# Substitutions in a minibinder against Legionella 8-oxo-dGTP diphosphatase

The target is 8-oxo-dGTP diphosphatase from Legionella, an enzyme that hydrolyses an oxidised nucleotide.

Target sequence: MNVAVAVIIDAEKRVLITRRPEQASYGGLWEFPGGKLELGESPVSALMREIKEEVGLDVIDCDFLGNVHYTYDQCEVNLLIYHVTHFTGHATCRESQMDLCWADLVSLPQFEFPAANMSIIHMIRQKLYSEEMA

The starting minibinder has 75 residues: QRRERARAFEERYAREQLPGDPFGQALMVNALMALPREQGNPDAARIPEPIKALMREFGLDPDEFLRRWRAYMAQ

Folding the sequences together gives this model.
Amino acid sequence: MNVAVAVIIDAEKRVLITRRPEQASYGGLWEFPGGKLELGESPVSALMREIKEEVGLDVIDCDFLGNVHYTYDQCEVNLLIYHVTHFTGHATCRESQMDLCWADLVSLPQFEFPAANMSIIHMIRQKLYSEEMA
Amino acid sequence: QRRERARAFEERYAREQLPGDPFGQALMVNALMALPREQGNPDAARIPEPIKALMREFGLDPDEFLRRWRAYMAQ
């Protein structure tokens, strides 16, 4: 199962995260916006579609940041992580999300995320925080 | 309850193992709190490979953590 995941960072170095509905898997936890690839869909196409659907942003440019691979409930999951470098619009909860937040990069570890998403936060610190806006 | 006990142990572990790194401490606590051991028998808990890799990036031993955690949770 391939899932496109967006790391969306604004001009103030804040990262967009959304909060899962309480009734869903990992309800009430935070996550990065994104979703499963559809049949025949490229990862970037899935990213653009899901981000527009979930938070109403138009992704203009993104770079592949890395992947996180793991097995969950006997299903193999591959998170394809993209750094969104240019977008337009105003982020709002457009689906069933409970909330959204532009979180300071240094505050990300204080939010509750599913286990696999912790690797994404580490990836952001390692690849973007040390090279970003020096 | 069980989540709160696990969090207390993991916070202490992170503070002891990663002194002077509040970012790393918070990240490690969140990673360890999300382990699937809350979904089943604590003695059968396993650390997913992404979390093991994360722990090793911080110089931590996943097997040692799991031994300490199992002993604590069995109390």
């Amino acid at each position: 199962m391939n899932v496109a995941v967006a790391v969306i960072i604004d001009a103030e170095k804040r990262v967009l995260i959304t909060r899962r509905p309480e009734q869903a898997s990992y309800g009430g936890l935070w996550e990065f916006p994104g979703g499963k690839l559809e049949l025949g869909e490229s990862p970037v196409s899935a990213l653009m579609r899901e981000i527009k659907e979930e938070v109403g942003l138009d992704v203009i440019d993104c770079d592949f940041l890395g992947n996180v691979h793991y097995t969950y409930d006997q299903c193999e999951v591959n998170l394809l992580i993209y750094h969104v470098t240019h977008f337009t619009g105003h982020a709002t909860c457009r689906e069933s999300q409970m909330d959204l937040c532009w979180a300071d990069l240094v505050s990300l570890p204080q939010f509750e995320f599913p286990a696999a998403n912790m690797s994404i936060i580490h990836m952001i610190r390692q690849k973007l925080y040390s090279e970003e806006m020096a | 309850q069980r989540r709160e006990r696990a969090r207390a142990f993991e916070e202490r572990y992170a503070r002891e193992q990663l002194p002077g790194d509040p970012f790393g401490q918070a990240l490690m606590v969140n990673a360890l709190m999300a382990l699937p051991r809350e979904q089943g028998n604590p003695d059968a808990a396993r650390i997913p490979e992404p979390i093991k890799a994360l722990m090793r990036e911080f110089g931590l031993d996943p097997d040692e953590f799991l031994r300490r955690w199992r002993a604590y949770m069995a109390q």

The site includes a largely nonpolar helical surface (target Val106, Pro109, Ala115, Met118 and Ile121), together with His122, Arg125 and a strand bearing Tyr70. The binder meets it mainly with its second and third helices.

All structures and binding outcomes here are computed predictions, with no laboratory measurement behind them. Each step alters the binder and is compared with the reference, the best design so far.

## Step 1: Asparagine in place of Gly24

Gly24, in helix 2, only grazes target Arg125. Asparagine is predicted to be advantageous and is carried forward. It hydrogen-bonds to Arg125, which may explain the gain, although other contacts shift too: target Met118, for example, gains binder Leu54 as a partner and loses Asn30.

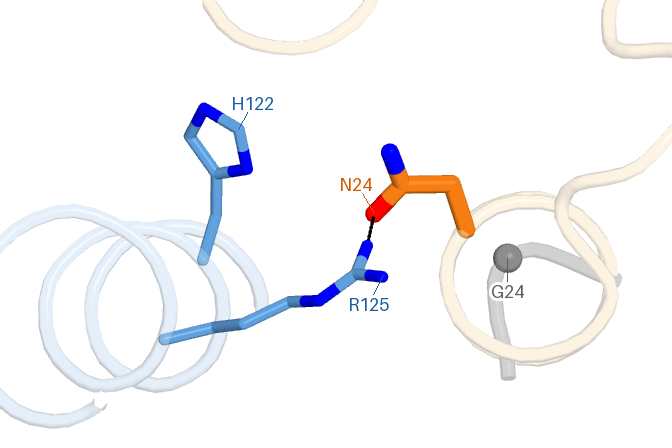
Asparagine (orange) in place of Gly24 (gray), with target His122 and Arg125 in blue. Only one of the repeated predictions is pictured each time, with dashes for its possible hydrogen bonds; the description keeps to bonds found in a majority of the models.

## Step 2: Glutamate in place of Phe23 and Pro50, glycine of Ile51, aspartate of Glu57

Phe23, in helix 2, lies against target Leu105, Val106, Pro109, Ile121 and Arg125. In helix 3, Pro50 meets target Tyr70, Ala116 and Ser119, Ile51 meets Ala115, and Glu57 meets His122. The predicted loss is large, and the reference stands. The binder cannot be placed reliably, perhaps because several nonpolar contacts go at once.

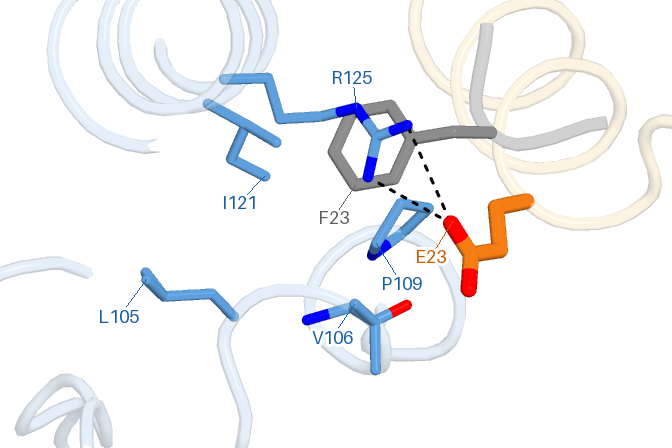
Glutamate in place of Phe23, near target Val106, Pro109 and Ile121.

## Step 3: Glutamine in place of Asn30

Asn30, in helix 2, hydrogen-bonds to the backbone of target Pro109. Glutamine is predicted to be tolerated, with little change. The longer amide keeps that bond, adds one to the backbone of target Phe111 and reaches Met118. These extra contacts bring no evident benefit, so asparagine stays.

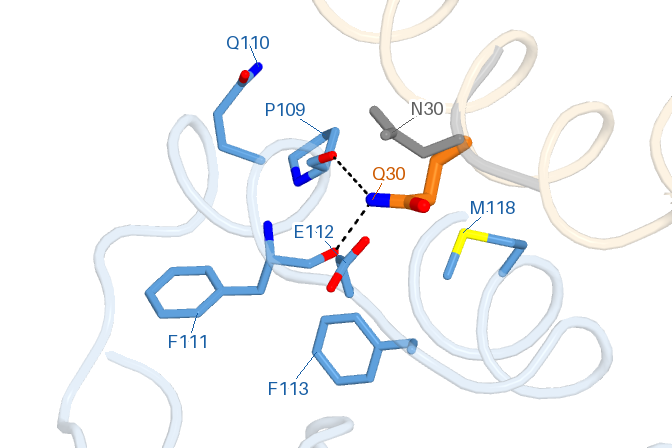
Glutamine in place of Asn30, near target Pro109, Phe111 and Met118.

## Step 4: Lysine in place of Leu27

Leu27, in helix 2, sits among target Pro109, Met118, Ile121 and His122. The lysine variant is predicted to bind far more weakly and is dropped. No dependable complex emerges, probably because burying a charge here is costly.

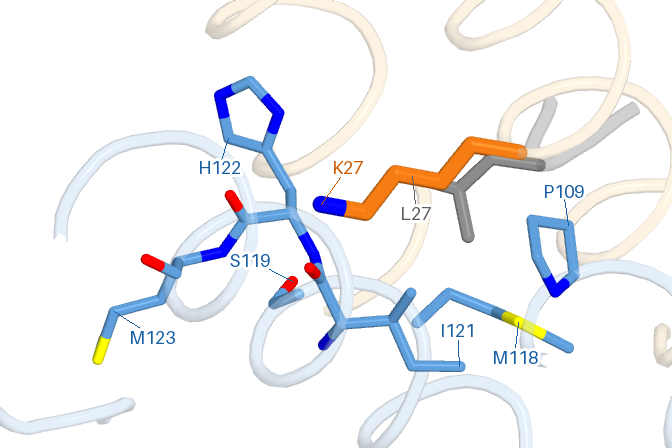
Lysine in place of Leu27, overlaid on the earlier pose beside target Pro109, Ile121 and His122.

## Step 5: Tryptophan in place of Asp21

From a binder loop, Asp21 forms a salt bridge with target Arg125. Tryptophan is predicted to be very damaging, so aspartate remains. The variant's position is uncertain, but losing the charge pair is a plausible cause.

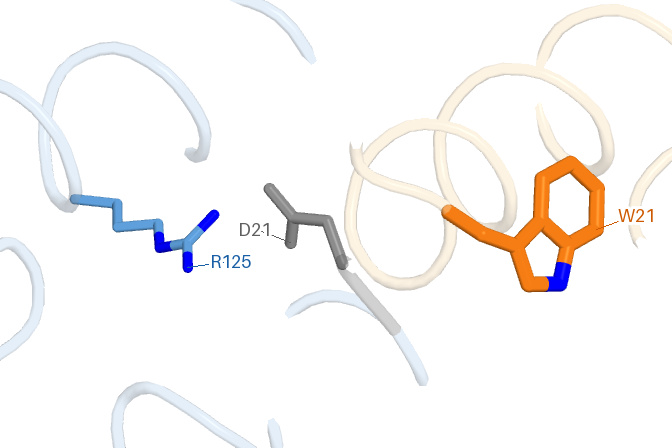
Tryptophan in place of Asp21, overlaid on the earlier pose beside target Arg125.

## Step 6: Serine in place of Arg12 and Glu57, valine of Pro48, isoleucine of Glu49

Arg12 in helix 1 and Pro48 in helix 3 make no lasting target contact. Glu49 brushes target Tyr70, and Glu57 rests on His122. Together the substitutions give a predicted gain and form the new reference.

Ile49 now lies against target Tyr70 and Tyr72, while Ser57 scarcely reaches His122. Among other shifts, binder Pro50 gains target Ala115 but loses its backbone hydrogen bond to Ser119. Nonpolar packing on the tyrosines may help, but no single substitution can be credited.

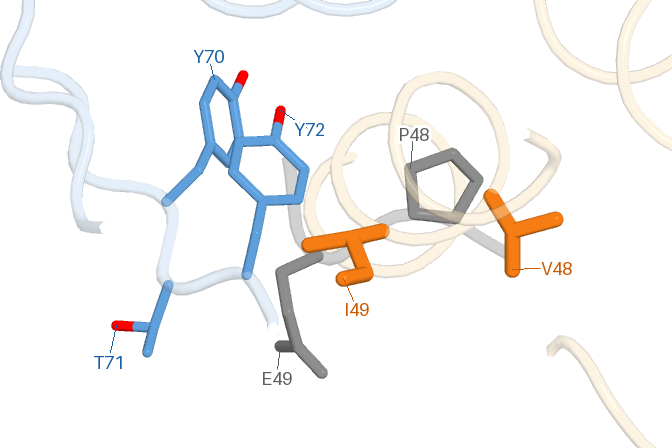
Isoleucine in place of Glu49 and valine in place of Pro48, near target Tyr70 and Tyr72.

## Step 7: Glutamate in place of Asn30, phenylalanine of Ala45 and Ile49, methionine of Arg46

Asn30 bonds to the target backbone at Pro109. In helix 3, Ala45 skims target Tyr72, Arg46 leans on it, and Ile49 contacts both tyrosines. A large loss is predicted, and the set is discarded. Without a trustworthy bound structure, the contacts cannot identify the cause.

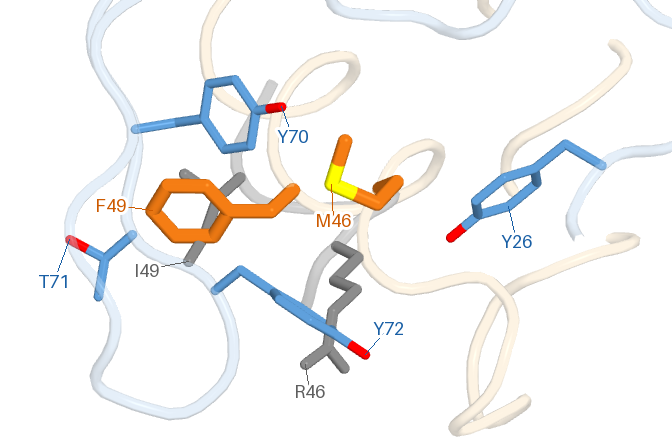
Methionine in place of Arg46 and phenylalanine in place of Ile49, near target Tyr26, Tyr70 and Tyr72.

## Step 8: Alanine in place of Phe23

The reference's Phe23 touches target Val106, Pro109, Ile121 and Arg125. With alanine, predicted binding is much weaker, so the ring is kept. The variant has no clear placement, suggesting that a methyl group cannot cover this patch.

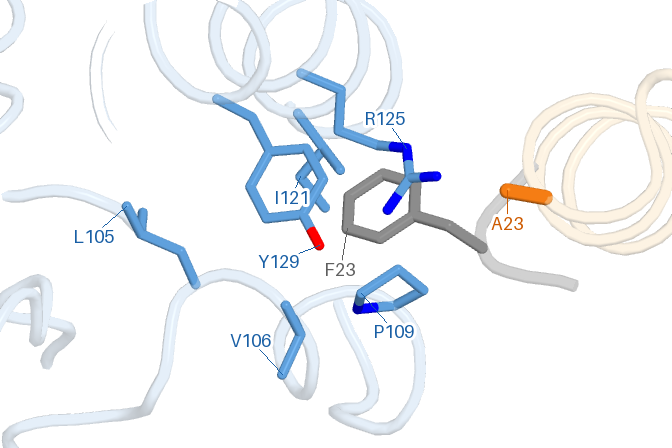
Alanine in place of Phe23, near target Val106, Pro109 and Ile121.

## Step 9: Glutamate in place of Phe23

The same ring, on the same patch, now gives way to glutamate alone. This is predicted to be severely damaging and is rejected. The binding geometry is unresolved; any attraction to target Arg125 apparently cannot repay the lost nonpolar packing.

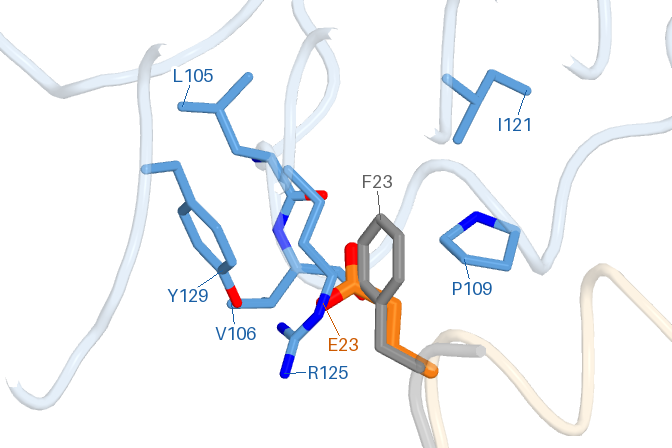
Glutamate in place of Phe23, overlaid on the earlier pose beside target Ile121 and Arg125.

## Step 10: Histidine in place of Leu54

Leu54, in helix 3, rests against target His122. Histidine brings a large predicted loss, leaving the reference unchanged. It contacts target Met118 instead, where its flat, polar ring may fit less well than leucine.

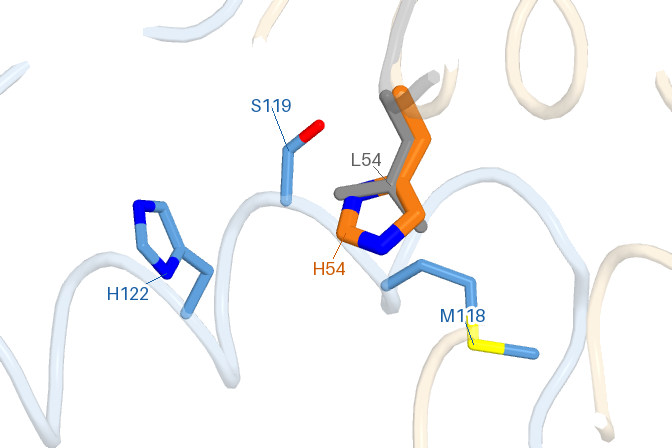
Histidine in place of Leu54, near target Met118 and His122.

## Step 11: Leucine in place of Ile49

Ile49 spans target Tyr70 and Tyr72. Its isomer leucine is predicted to be highly damaging and is not adopted. No reliable contacts are available to explain this, though the position of the side-chain branch may matter.

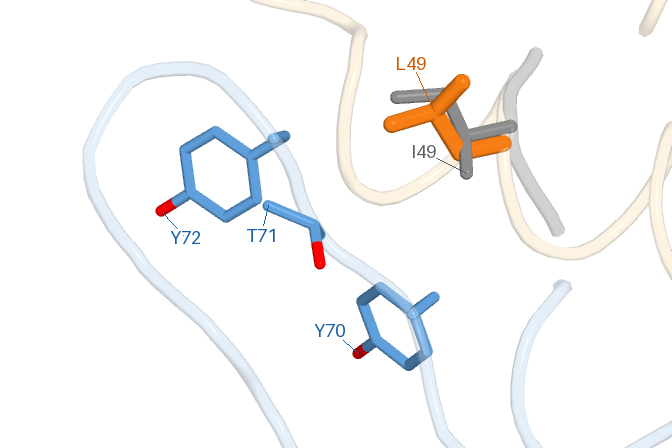
Leucine in place of Ile49, near target Tyr70 and Tyr72.

## Step 12: Glycine in place of Asn24

In the current reference, Asn24 only lightly touches target His122 and Arg125. With glycine restored, the design is predicted to bind more tightly and becomes the reference.

Gly24 grazes Arg125. Binder Phe23 regains target Leu105, Leu54 moves from target His122 to Met118, and Ile49 loses target Tyr70. Asparagine's hydrogen bond from step 1 is already gone before this reversal, so its value probably depends on the surrounding sequence.

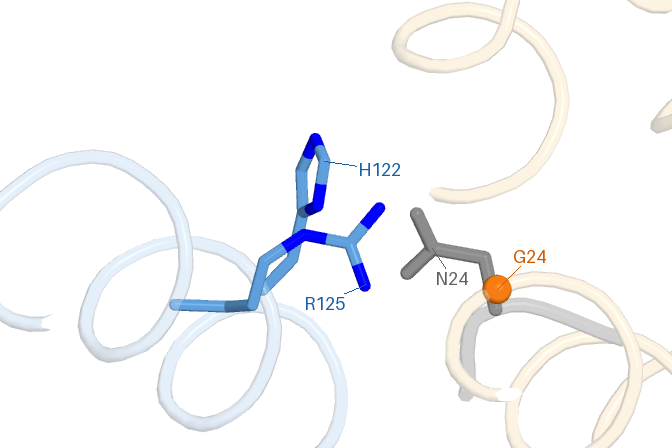
Glycine in place of Asn24, near target His122 and Arg125.

## Step 13: Aspartate in place of Phe23 and Ala53, glutamate of Pro50, threonine of Ser57

Phe23 covers its nonpolar patch, and Pro50 meets target Tyr70, Ala115 and Ala116. Ala53 and Ser57 just reach target Tyr70 and His122, respectively. The combination is predicted to bind far more weakly and is set aside. It finds no convincing orientation, plausibly because acids replace nonpolar contacts.

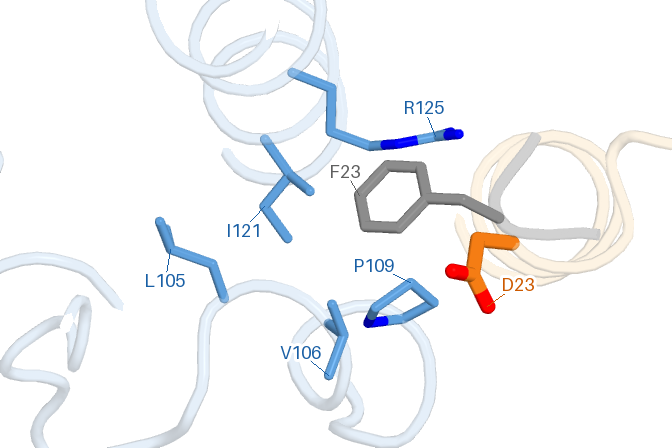
Aspartate in place of Phe23, near target Leu105, Val106 and Ile121.

## Step 14: Phenylalanine in place of Arg46

Arg46 lies against target Tyr72. Phenylalanine is predicted to be strongly damaging, so arginine is retained. The ring touches target Tyr26 as well as Tyr72, so the contacts do not explain the loss.

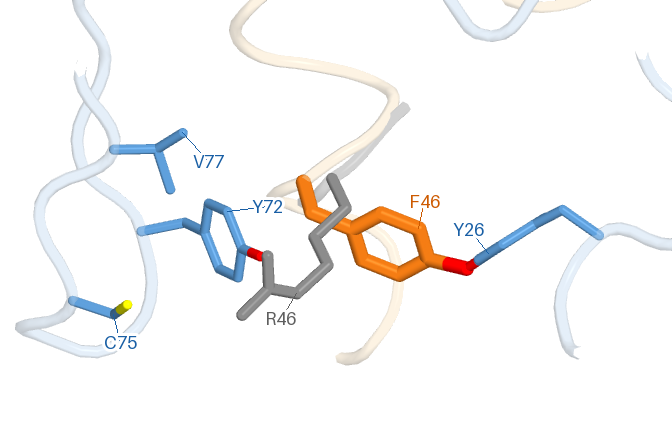
Phenylalanine in place of Arg46, near target Tyr26 and Tyr72.

## Step 15: Glutamate in place of Pro50

Pro50 nestles against target Tyr70, Ala115 and Ala116. Glutamate alone produces a large predicted loss, and proline stays. The complex is poorly defined; a flexible, charged side chain probably suits this nonpolar surface less than a compact ring.

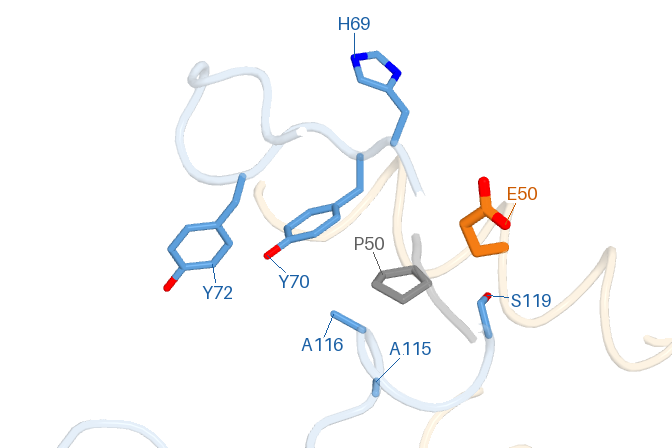
Glutamate in place of Pro50, near target Tyr70, Ala115 and Ala116.

## Step 16: Threonine in place of Leu54

Leu54 now contacts target Met118. Predicted binding falls steeply with threonine, which is not kept. The variant cannot be positioned with confidence. Taken with histidine, this suggests a need for a sizeable nonpolar side chain.

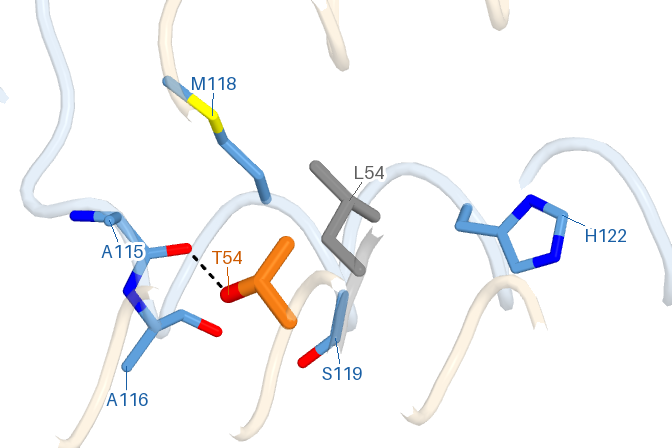
Threonine in place of Leu54, near target Met118 and His122.

## Step 17: Valine in place of Leu27

Leu27 touches target Pro109, Ile121 and His122. Valine is predicted to be very damaging, and the reference holds. No credible arrangement results. Valine is nonpolar but shorter, so with the lysine result this suggests that both reach and nonpolar character matter.

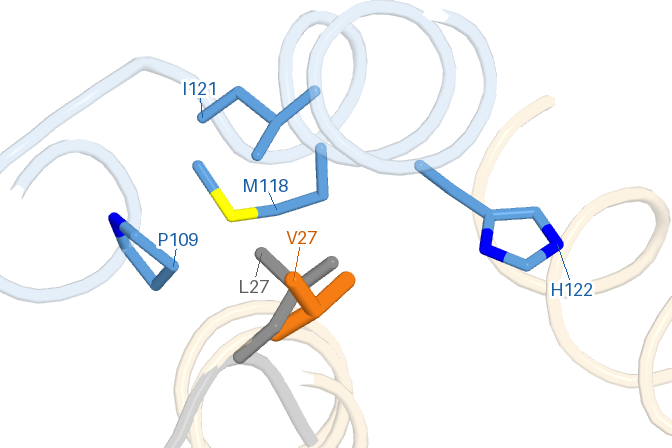
Valine in place of Leu27, near target Pro109, Ile121 and His122.

## The resulting design

The best design is the reference from step 12, predicted to bind far more tightly than the start. It carries serine in place of Arg12 and Glu57, valine in place of Pro48, and isoleucine in place of Glu49, and its interface is modelled with confidence.

Final sequence: QRRERARAFEESYAREQLPGDPFGQALMVNALMALPREQGNPDAARIVIPIKALMRSFGLDPDEFLRRWRAYMAQ

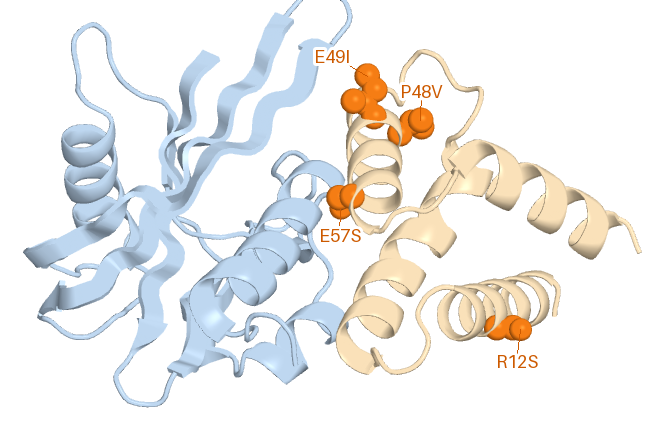
The final complex, with the target pale blue, the binder pale orange and side chains that differ from the start as orange spheres.

## What this target wants from a binder

The predictions favor well-fitted nonpolar side chains against the target's helices: an aromatic ring at binder position 23, leucines at 27 and 54, and a compact proline at 50. Binder Ala26, Ile51 and Phe58 add packing but are never tested alone.

Around this core, they favor Asp21 paired with target Arg125, an amide at position 30 bonding to the target backbone, and Arg46 and Ile49 against target Tyr72. The preference at position 24 appears to depend on context.

They argue against charged or much smaller residues at 23, lysine or valine at 27, glutamate at 50 and polar residues at 54. Tryptophan at 21, phenylalanine at 46 and leucine at 49 are also disfavored, so neither extra contacts nor similar chemistry guarantees that predicted binding is preserved.